Client: The target is a plasmid maintenance system killer protein from the Terrabacteria group.

Target sequence: MAFERQAYKRLDILEAAPNKEALMQLPSNRFEALSGDRKGQYSIRINNKWRICFNWPDDSPTPFNIEIVDYH

Starting antibody Fv, with heavy (HC) and light (LC) chains each numbered sequentially: VH: QVHLVQSGAEVKEPGSSVTVSCKASGGSLRDYSFSWVRQAPGQGLEWMGGILPLIGYRTSAQRFQGRVTFTADESTTTVYMDLSSLRSDDTAVYYCARGRIQKESPKVFKLGNILDSWGQGTLVTVSS VL: EIVMTQSPATLSLSSGERATLSCRASRSIRNMLAWYQQKPGQAPRLLIYDASKRATGFSARFAGSGSGTEFTLTISSLQSEDSAIYYCQQHFSLFRQTFGQGTKVEIK

Co-folded model of the target and the binder:
Amino acid sequence: MAFERQAYKRLDILEAAPNKEALMQLPSNRFEALSGDRKGQYSIRINNKWRICFNWPDDSPTPFNIEIVDYH
Amino acid sequence: QVHLVQSGAEVKEPGSSVTVSCKASGGSLRDYSFSWVRQAPGQGLEWMGGILPLIGYRTSAQRFQGRVTFTADESTTTVYMDLSSLRSDDTAVYYCARGRIQKESPKVFKLGNILDSWGQGTLVTVSS
Amino acid sequence: EIVMTQSPATLSLSSGERATLSCRASRSIRNMLAWYQQKPGQAPRLLIYDASKRATGFSARFAGSGSGTEFTLTISSLQSEDSAIYYCQQHFSLFRQTFGQGTKVEIK
Repeated sequence: MAFERQAYKRLDILEAAPNKEALMQLPSNRFEALSGDRKGQYSIRINNKWRICFNWPDDSPTPFNIEIVDYH
Repeated sequence: QVHLVQSGAEVKEPGSSVTVSCKASGGSLRDYSFSWVRQAPGQGLEWMGGILPLIGYRTSAQRFQGRVTFTADESTTTVYMDLSSLRSDDTAVYYCARGRIQKESPKVFKLGNILDSWGQGTLVTVSS
Repeated sequence: EIVMTQSPATLSLSSGERATLSCRASRSIRNMLAWYQQKPGQAPRLLIYDASKRATGFSARFAGSGSGTEFTLTISSLQSEDSAIYYCQQHFSLFRQTFGQGTKVEIK
């Protein structure tokens, strides 16, 4: 229940964002450029355990490869 | 064989509402994303929106915003589309369709929307 | 919104001919394009996904290709049962999905 509501809220924020810079401007997103096996991807946090990960290169109008990931 | 079975055809008055049900087989609704696509007589496919039952996330195409609602009932493995304020140009066949959420690992759920299974369609006729 | 445009509107060919259907996206969708086949009175049926991967139950006569903004569906030897309307669909955006307007394939 709490996870579902938190994930919904974060997906709404992702859907509404005009670009990845808008995601950076909201501190609760804890926007992060990822490294290692996920280099080139970004994340925003659902909670302390779960993130939404995605690709959003400068030439893309929207994020893609959207995943819900347990980063714990 | 068809894994999505939709409710029967309906005839509606303008200004009324309709609910189309889509009963899914093959496990929990949480394994899938569901989309609703309509097709007016002689016309193409129009995506209306959908639902991710795993997290209850709903989205709709802008033109239906404010008059369409998508819901899911895990206990009956059924998803629903509710369309209100019906007009004659809402006369169409309404399809539910689903795509499997890809579990890359126990910790990674890839959200996607390749519509690999479709219901048989439900004709909704709005009298003129 | 990513607009999907198909051409031609109608393709009339003889049995055995090669059919070539085009789909263009208004912005890059990488390889995230699906094709659906719809026969009269039936629901659409997934034919191709990820631009070139053929769905179960379709003959190797169906081939998809392309990336970015330009995509093609080819039917290498047209059969009577291939008479249908074919729709492309971008599955690039989880939040806003769009279909092309369709290409009707008919046998002369």

Consultant: All structures and outcomes here are computed predictions about the binding interface, not measurements.

Client: Would the first trial, HC Tyr57→Leu with LC Phe95→Trp, improve our hit?

Consultant: No, it's a predicted setback. In CDR-H2, Leu57 keeps the tyrosine's packing on target Tyr8 and Leu11 but loses Asp12. In CDR-L3, Phe95 lies against target Leu11, Leu14, Glu15 and Ile66, whereas the bulkier tryptophan keeps only Leu11. Either swap could be responsible.

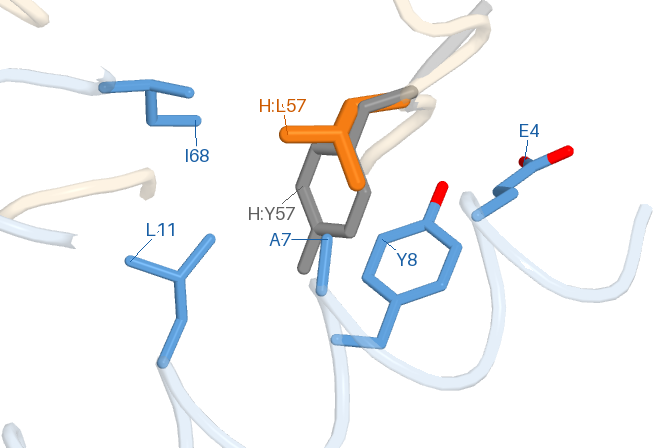
HC Tyr57→Leu near target Tyr8 and Leu11, with the old binder overlaid on the new pose: old side chain gray, new orange, target residues blue. These views use one predicted model apiece and draw its polar contacts as dashes; some don't hold up in repeat predictions, and the text doesn't count them.

Client: Does LC Phe95→Leu reduce affinity for the target?

Consultant: No, predicted affinity stays about level. Leucine makes no lasting target contact, but neighboring LC Leu94 picks up target Leu11, which may compensate. We keep the starting sequence as the working design.

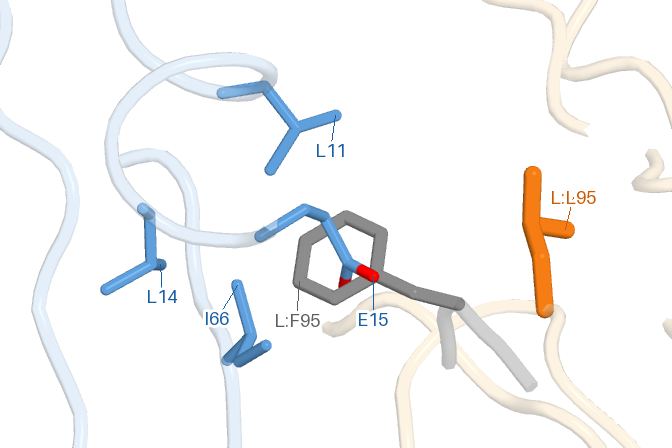
LC Phe95→Leu with target Leu11, Leu14, Glu15 and Ile66.

Client: Is HC Arg30→Tyr with LC Phe92→Asp neutral for binding?

Consultant: No, it's predicted to be detrimental. CDR-H1 loses its salt bridge to target Glu4, and in CDR-L3 the small, charged aspartate only grazes target Phe64, where phenylalanine packed. A new hydrogen bond from HC Lys110 to target Asn65 apparently cannot make up the difference.

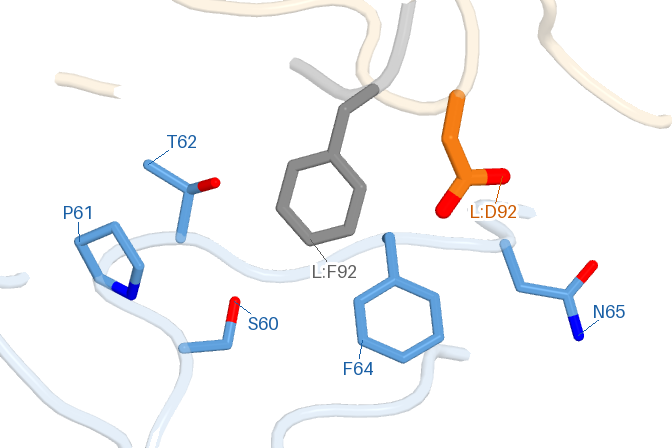
LC Phe92→Asp beside target Thr62, Phe64 and Asn65.

Client: Does combining HC Tyr57→Leu, LC Arg27→Lys and LC Leu94→Arg reduce affinity?

Consultant: Yes, predicted affinity seems to fall sharply. The original residues rest on the target's Tyr8–Asp12 helical stretch, Pro61 and Ile66, respectively. The variant has no reliable pose, so I can't describe new contacts or single out a swap.

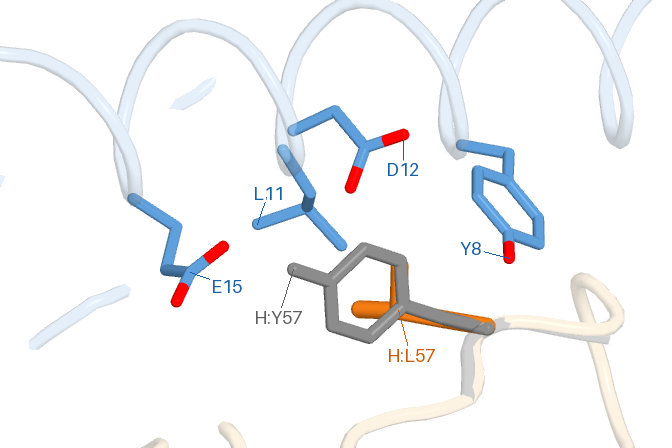
HC Tyr57→Leu, overlaid on the earlier pose, with target Tyr8, Leu11, Asp12 and Glu15.

Client: Would switching to HC Arg30→His improve our hit?

Consultant: No, it's predicted to be a lateral change. Histidine, shorter and mostly uncharged, loses the salt bridge to target Glu4. That bridge therefore looks dispensable, which casts suspicion on LC Asp92 in the earlier pair.

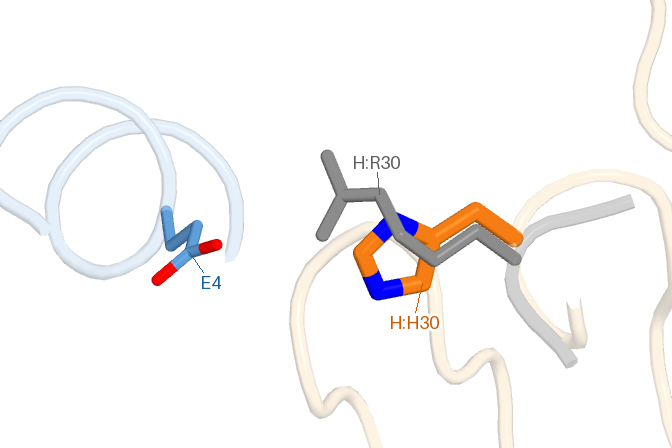
HC Arg30→His with target Glu4.

Client: Does LC Ser93→Asn reduce affinity?

Consultant: No, it raises predicted affinity. Serine in this CDR-L3 position only brushes target Thr62, while asparagine packs against it. The longer polar side chain plausibly closes a gap beside that target loop. This becomes the working design.

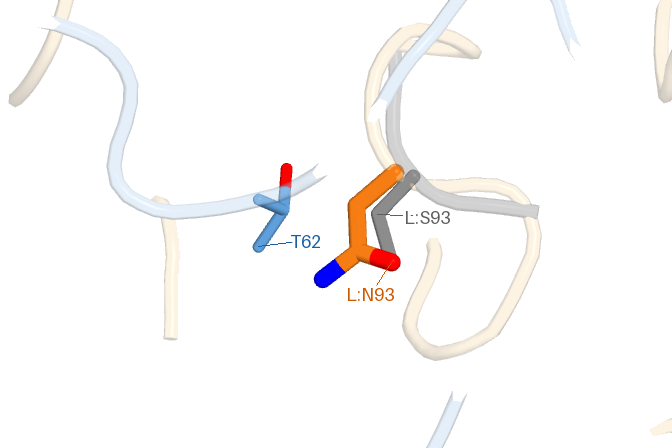
LC Ser93→Asn with target Thr62.

Client: Is HC Tyr57→Leu a neutral change on its own?

Consultant: No, the prediction is that it hurts. In the working design, tyrosine covers target Tyr8, Leu11 and Asp12 and hydrogen-bonds to Glu15. Leucine retains only the first two, so it seems too short to reach the acidic part of this helix.

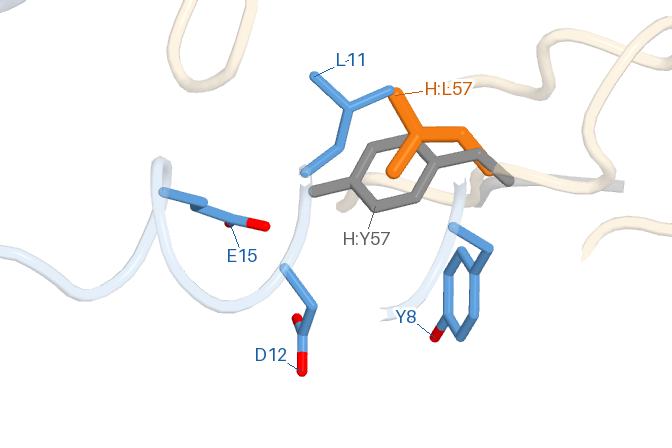
HC Tyr57→Leu with target Tyr8, Leu11, Asp12 and Glu15.

Client: Does LC Phe95→Tyr reduce affinity?

Consultant: Yes, modelled affinity seems to drop a long way. Tyrosine hydrogen-bonds to the backbone of target Leu11 and still touches Leu11 and Glu15, but loses Leu14 and Ile66. HC Leu111 also leaves target Leu11, and LC Asn93 leaves target Thr62. I infer that the hydroxyl fits this largely hydrophobic spot poorly and unsettles its neighbors.

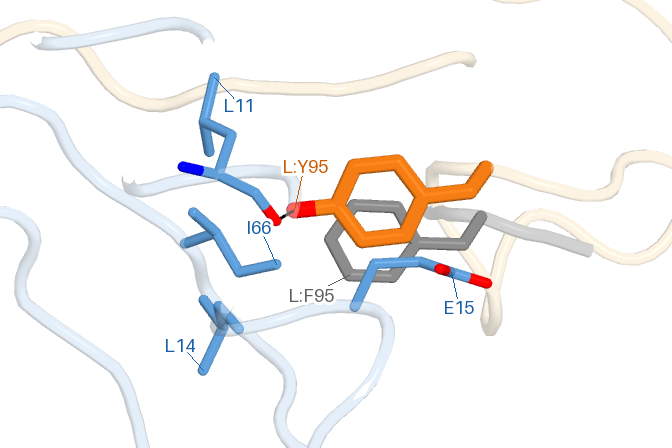
LC Phe95→Tyr with target Leu11, Leu14, Glu15 and Ile66.

Client: Would adopting HC Gly56→Thr with LC Phe95→Arg improve our hit?

Consultant: No, it's a large predicted setback. Position 56 in CDR-H2 stays marginal, trading a light touch on target Tyr8 for one on Glu4. Arg95 forms salt bridges with target Asp12 and Glu15 but abandons Leu14 and Ile66. HC Tyr57 also loses target Asp12, and LC Arg27 loses target Pro61. The new charge pairs may not repay that packing, though neither swap is isolated.

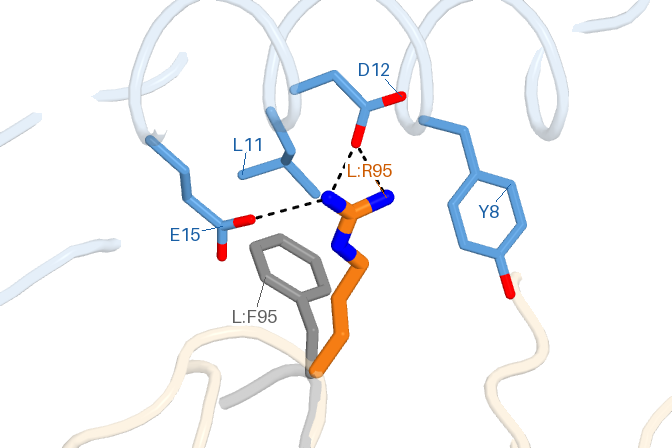
LC Phe95→Arg, with the old binder overlaid on the new pose, near target Tyr8, Leu11, Asp12 and Glu15.

Client: Does HC Ile55→Val reduce affinity?

Consultant: No, computed affinity rises. Isoleucine in CDR-H2 meets target Phe3, Glu4, Ala7 and Leu11; valine keeps just Phe3 and Ala7, and HC Leu111 loses target Leu11 too. The contacts don't explain the gain, although a smaller side chain might sit more easily against the helix. Val55 joins the working design.

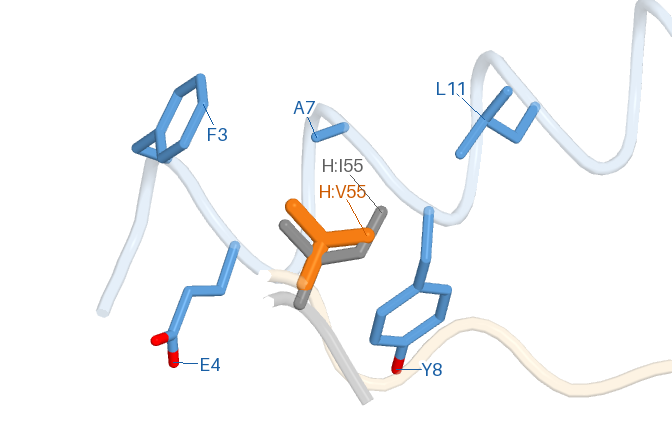
HC Ile55→Val with target Phe3, Glu4, Ala7, Tyr8 and Leu11.

Client: Is the combination of HC Val55→Leu, HC Gly56→Ser and LC Phe92→Thr neutral?

Consultant: No, it's predicted to be strongly detrimental. Leu55 keeps target Ala7 but shifts from Phe3 to Glu4 and Tyr8, while Ser56, like glycine, hardly meets Tyr8. Thr92 only skims target Phe64, and LC Asn93 and Leu94 lose target Thr62 and Ile66. A loosened CDR-L3 is one possible cause among these changes.

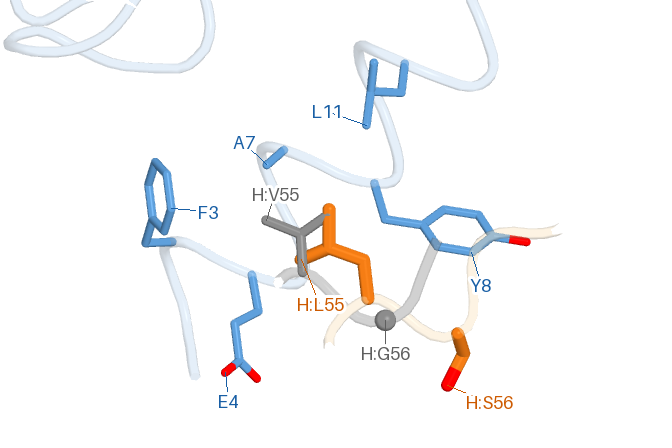
HC Val55→Leu and Gly56→Ser with target Phe3, Glu4, Ala7, Tyr8 and Leu11.

Client: Do HC Tyr57→Trp, HC Thr59→Trp and LC Phe95→Tyr together reduce affinity?

Consultant: Yes, predicted affinity seems much lower, and no trustworthy pose emerges. All three original residues touch target Glu15, with HC Tyr57 and Thr59 hydrogen-bonding to it. Enlarging them together may crowd the site, but Tyr95 is already very damaging alone, so the tryptophans can't be judged.

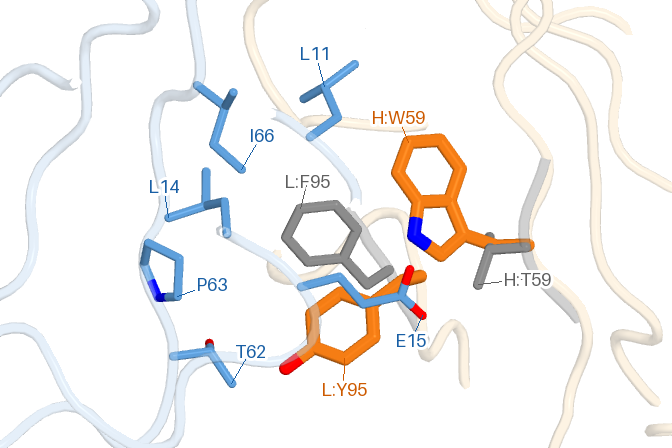
LC Phe95→Tyr and HC Thr59→Trp, overlaid on the earlier pose, near target Leu11, Leu14, Glu15 and Ile66.

Client: Would moving to HC Tyr57→Phe improve our hit?

Consultant: No, the predictions make it a sideways move. The hydrogen bond to target Glu15 goes, but the ring still covers Tyr8, Leu11 and Asp12. HC Leu54 and Leu111 also gain target Phe3 and Leu11, respectively. Set beside the leucine result, this suggests that reach matters more than the hydroxyl. Tyrosine stays.

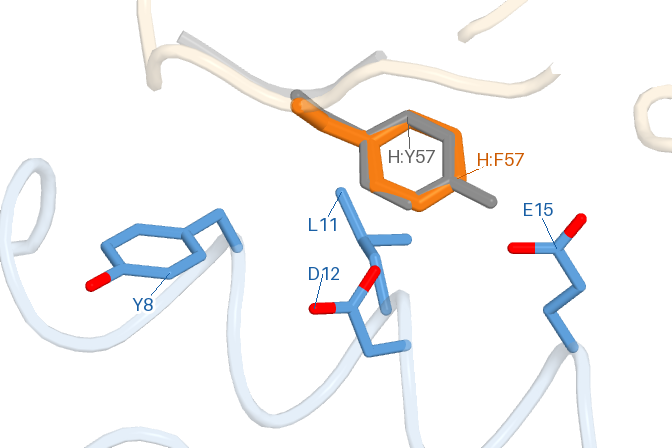
HC Tyr57→Phe with target Tyr8, Leu11, Asp12 and Glu15.

Client: Does HC Leu111→Phe with LC Phe95→Leu reduce affinity?

Consultant: Yes, it greatly reduces predicted affinity. In CDR-H3, Phe111 keeps the backbone hydrogen bond to target Ile66 and packing on Ile68, but its side chain leaves Ile66. Leu95 again lacks a stable contact, so both side chains give up Ile66. HC Thr59 and LC Asn93 lose their target contacts as well. Leu95 alone is tolerated in the starting design, which points to Phe111 or the combination.

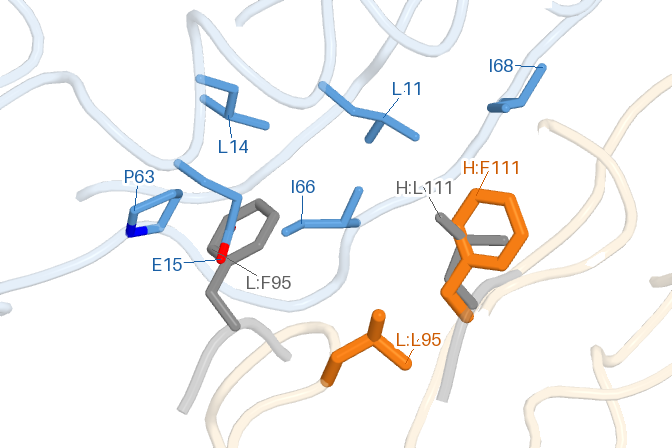
HC Leu111→Phe and LC Phe95→Leu near target Leu11, Leu14, Ile66 and Ile68.

Client: Is HC Arg30→Lys with HC Tyr57→Lys neutral for binding?

Consultant: No, it's predicted to be beneficial. Lys30 preserves the salt bridge to target Glu4. Lys57 still packs on target Tyr8 and Leu11 and now forms salt bridges with Asp12 and Glu15, though HC Thr59 loses its hydrogen bond to Glu15. A long hydrocarbon stem with a positive tip suits this partly greasy, partly acidic surface. That makes Lys57 the likelier contributor, but it isn't tested alone. Both enter the working design.

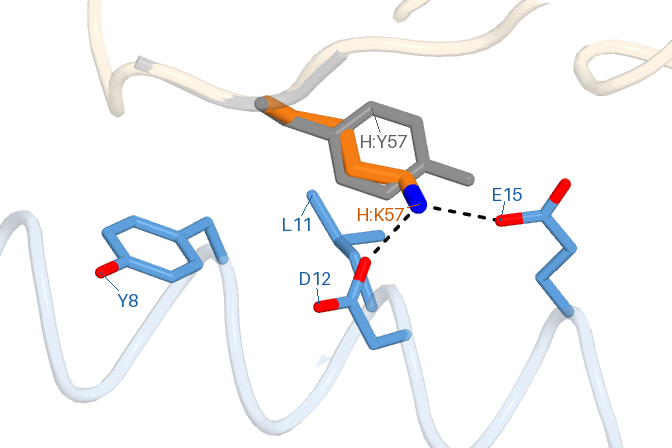
HC Tyr57→Lys with target Tyr8, Leu11, Asp12 and Glu15.

Client: Does HC Phe109→Leu with LC Gln97→Thr reduce affinity?

Consultant: No, predicted affinity seems steady. In CDR-H3, Leu109 loses the ring's packing on target Trp50 but keeps the backbone hydrogen bond to Ile68, which may be the more important contact. Neither residue at LC 97 consistently touches the target. We leave the working design as it is.

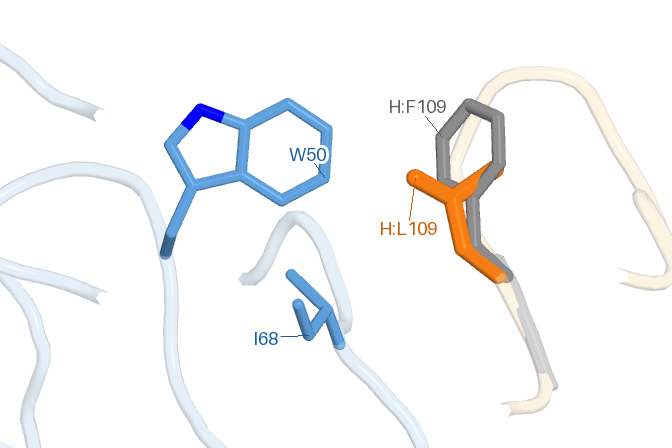
HC Phe109→Leu with target Trp50 and Ile68.

Client: Would taking HC Gly99→Ala, HC Phe109→Leu and LC Phe92→Ile improve our hit?

Consultant: Yes, it's a predicted improvement. Position 99 in CDR-H3 has no lasting target contact either way, and Leu109 again trades away target Trp50 while holding the Ile68 backbone. Ile92 keeps target Phe64 and adds Thr62. LC Ile2 also gains target Pro61, and LC Arg30 forms a salt bridge with target Asp59. Branched, nonpolar isoleucine may seat the light chain better on this loop, though the credit can't be divided. All three carry forward.

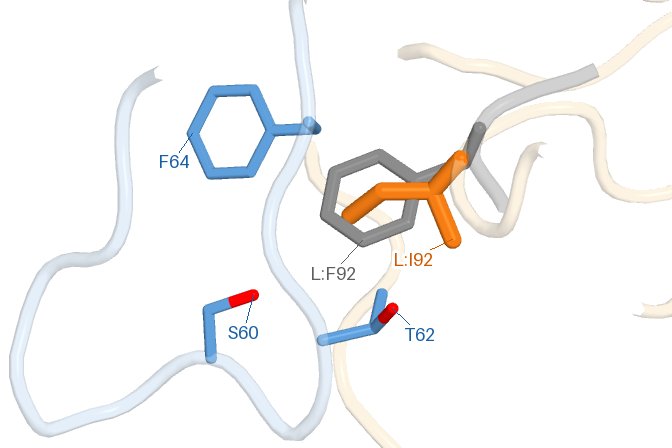
LC Phe92→Ile with target Ser60, Thr62 and Phe64.

Client: Does HC Leu109→Met reduce affinity?

Consultant: No, predicted affinity is about unchanged. Flexible methionine keeps the backbone hydrogen bond and adds packing on target Trp50 and Ile68. That brings no evident benefit, again suggesting that this position works mainly through its backbone. Leucine stays.

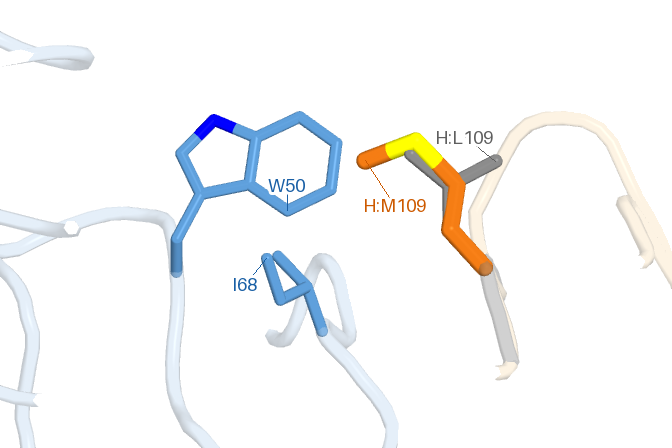
HC Leu109→Met with target Trp50 and Ile68.

Client: Which design is best overall?

Consultant: The working design with HC Lys30, Val55, Lys57, Ala99 and Leu109, plus LC Ile92 and Asn93. Its predicted binding is far better than the start's, and its interface is modelled with confidence.

Final sequence: VH: QVHLVQSGAEVKEPGSSVTVSCKASGGSLKDYSFSWVRQAPGQGLEWMGGILPLVGKRTSAQRFQGRVTFTADESTTTVYMDLSSLRSDDTAVYYCARARIQKESPKVLKLGNILDSWGQGTLVTVSS VL: EIVMTQSPATLSLSSGERATLSCRASRSIRNMLAWYQQKPGQAPRLLIYDASKRATGFSARFAGSGSGTEFTLTISSLQSEDSAIYYCQQHINLFRQTFGQGTKVEIK

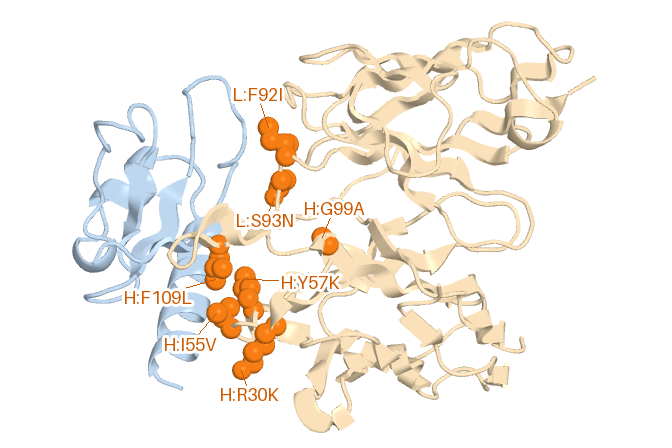
The whole final complex, with the target pale blue, the binder pale orange and side chains that differ from the start as orange spheres.

Client: So what does this target want from a binder?

Consultant: The predictions favor holding three regions. Along the target's strand, HC Lys107, Leu109 and Leu111 make backbone hydrogen bonds to target Asp70, Ile68 and Ile66. HC 109 accepts several hydrophobic side chains, while leucine is the safer choice at HC 111.

On the target's helix, they favor compact valine at HC 55, against Ala7, and a side chain at HC 57 that spans Tyr8 and Leu11 and reaches Asp12. An aromatic ring serves there, and lysine adds charge pairing. Phenylalanine at LC 95 links target Leu11 and Leu14 to Ile66. The salt bridge from HC 30 to target Glu4 appears optional.

At the target's Asp59–Phe64 loop, they favor a sizable hydrophobic residue at LC 92 against Phe64, and asparagine at LC 93 against Thr62.

They disfavor leucine at HC 57 and tyrosine at LC 95. With less certainty, since these appear only in combinations, avoid tryptophan or arginine at LC 95, small polar residues at LC 92 and phenylalanine at HC 111. Extra hydrogen bonds or salt bridges don't appear to pay when they come at the cost of hydrophobic packing around target Leu14, Phe64 and Ile66.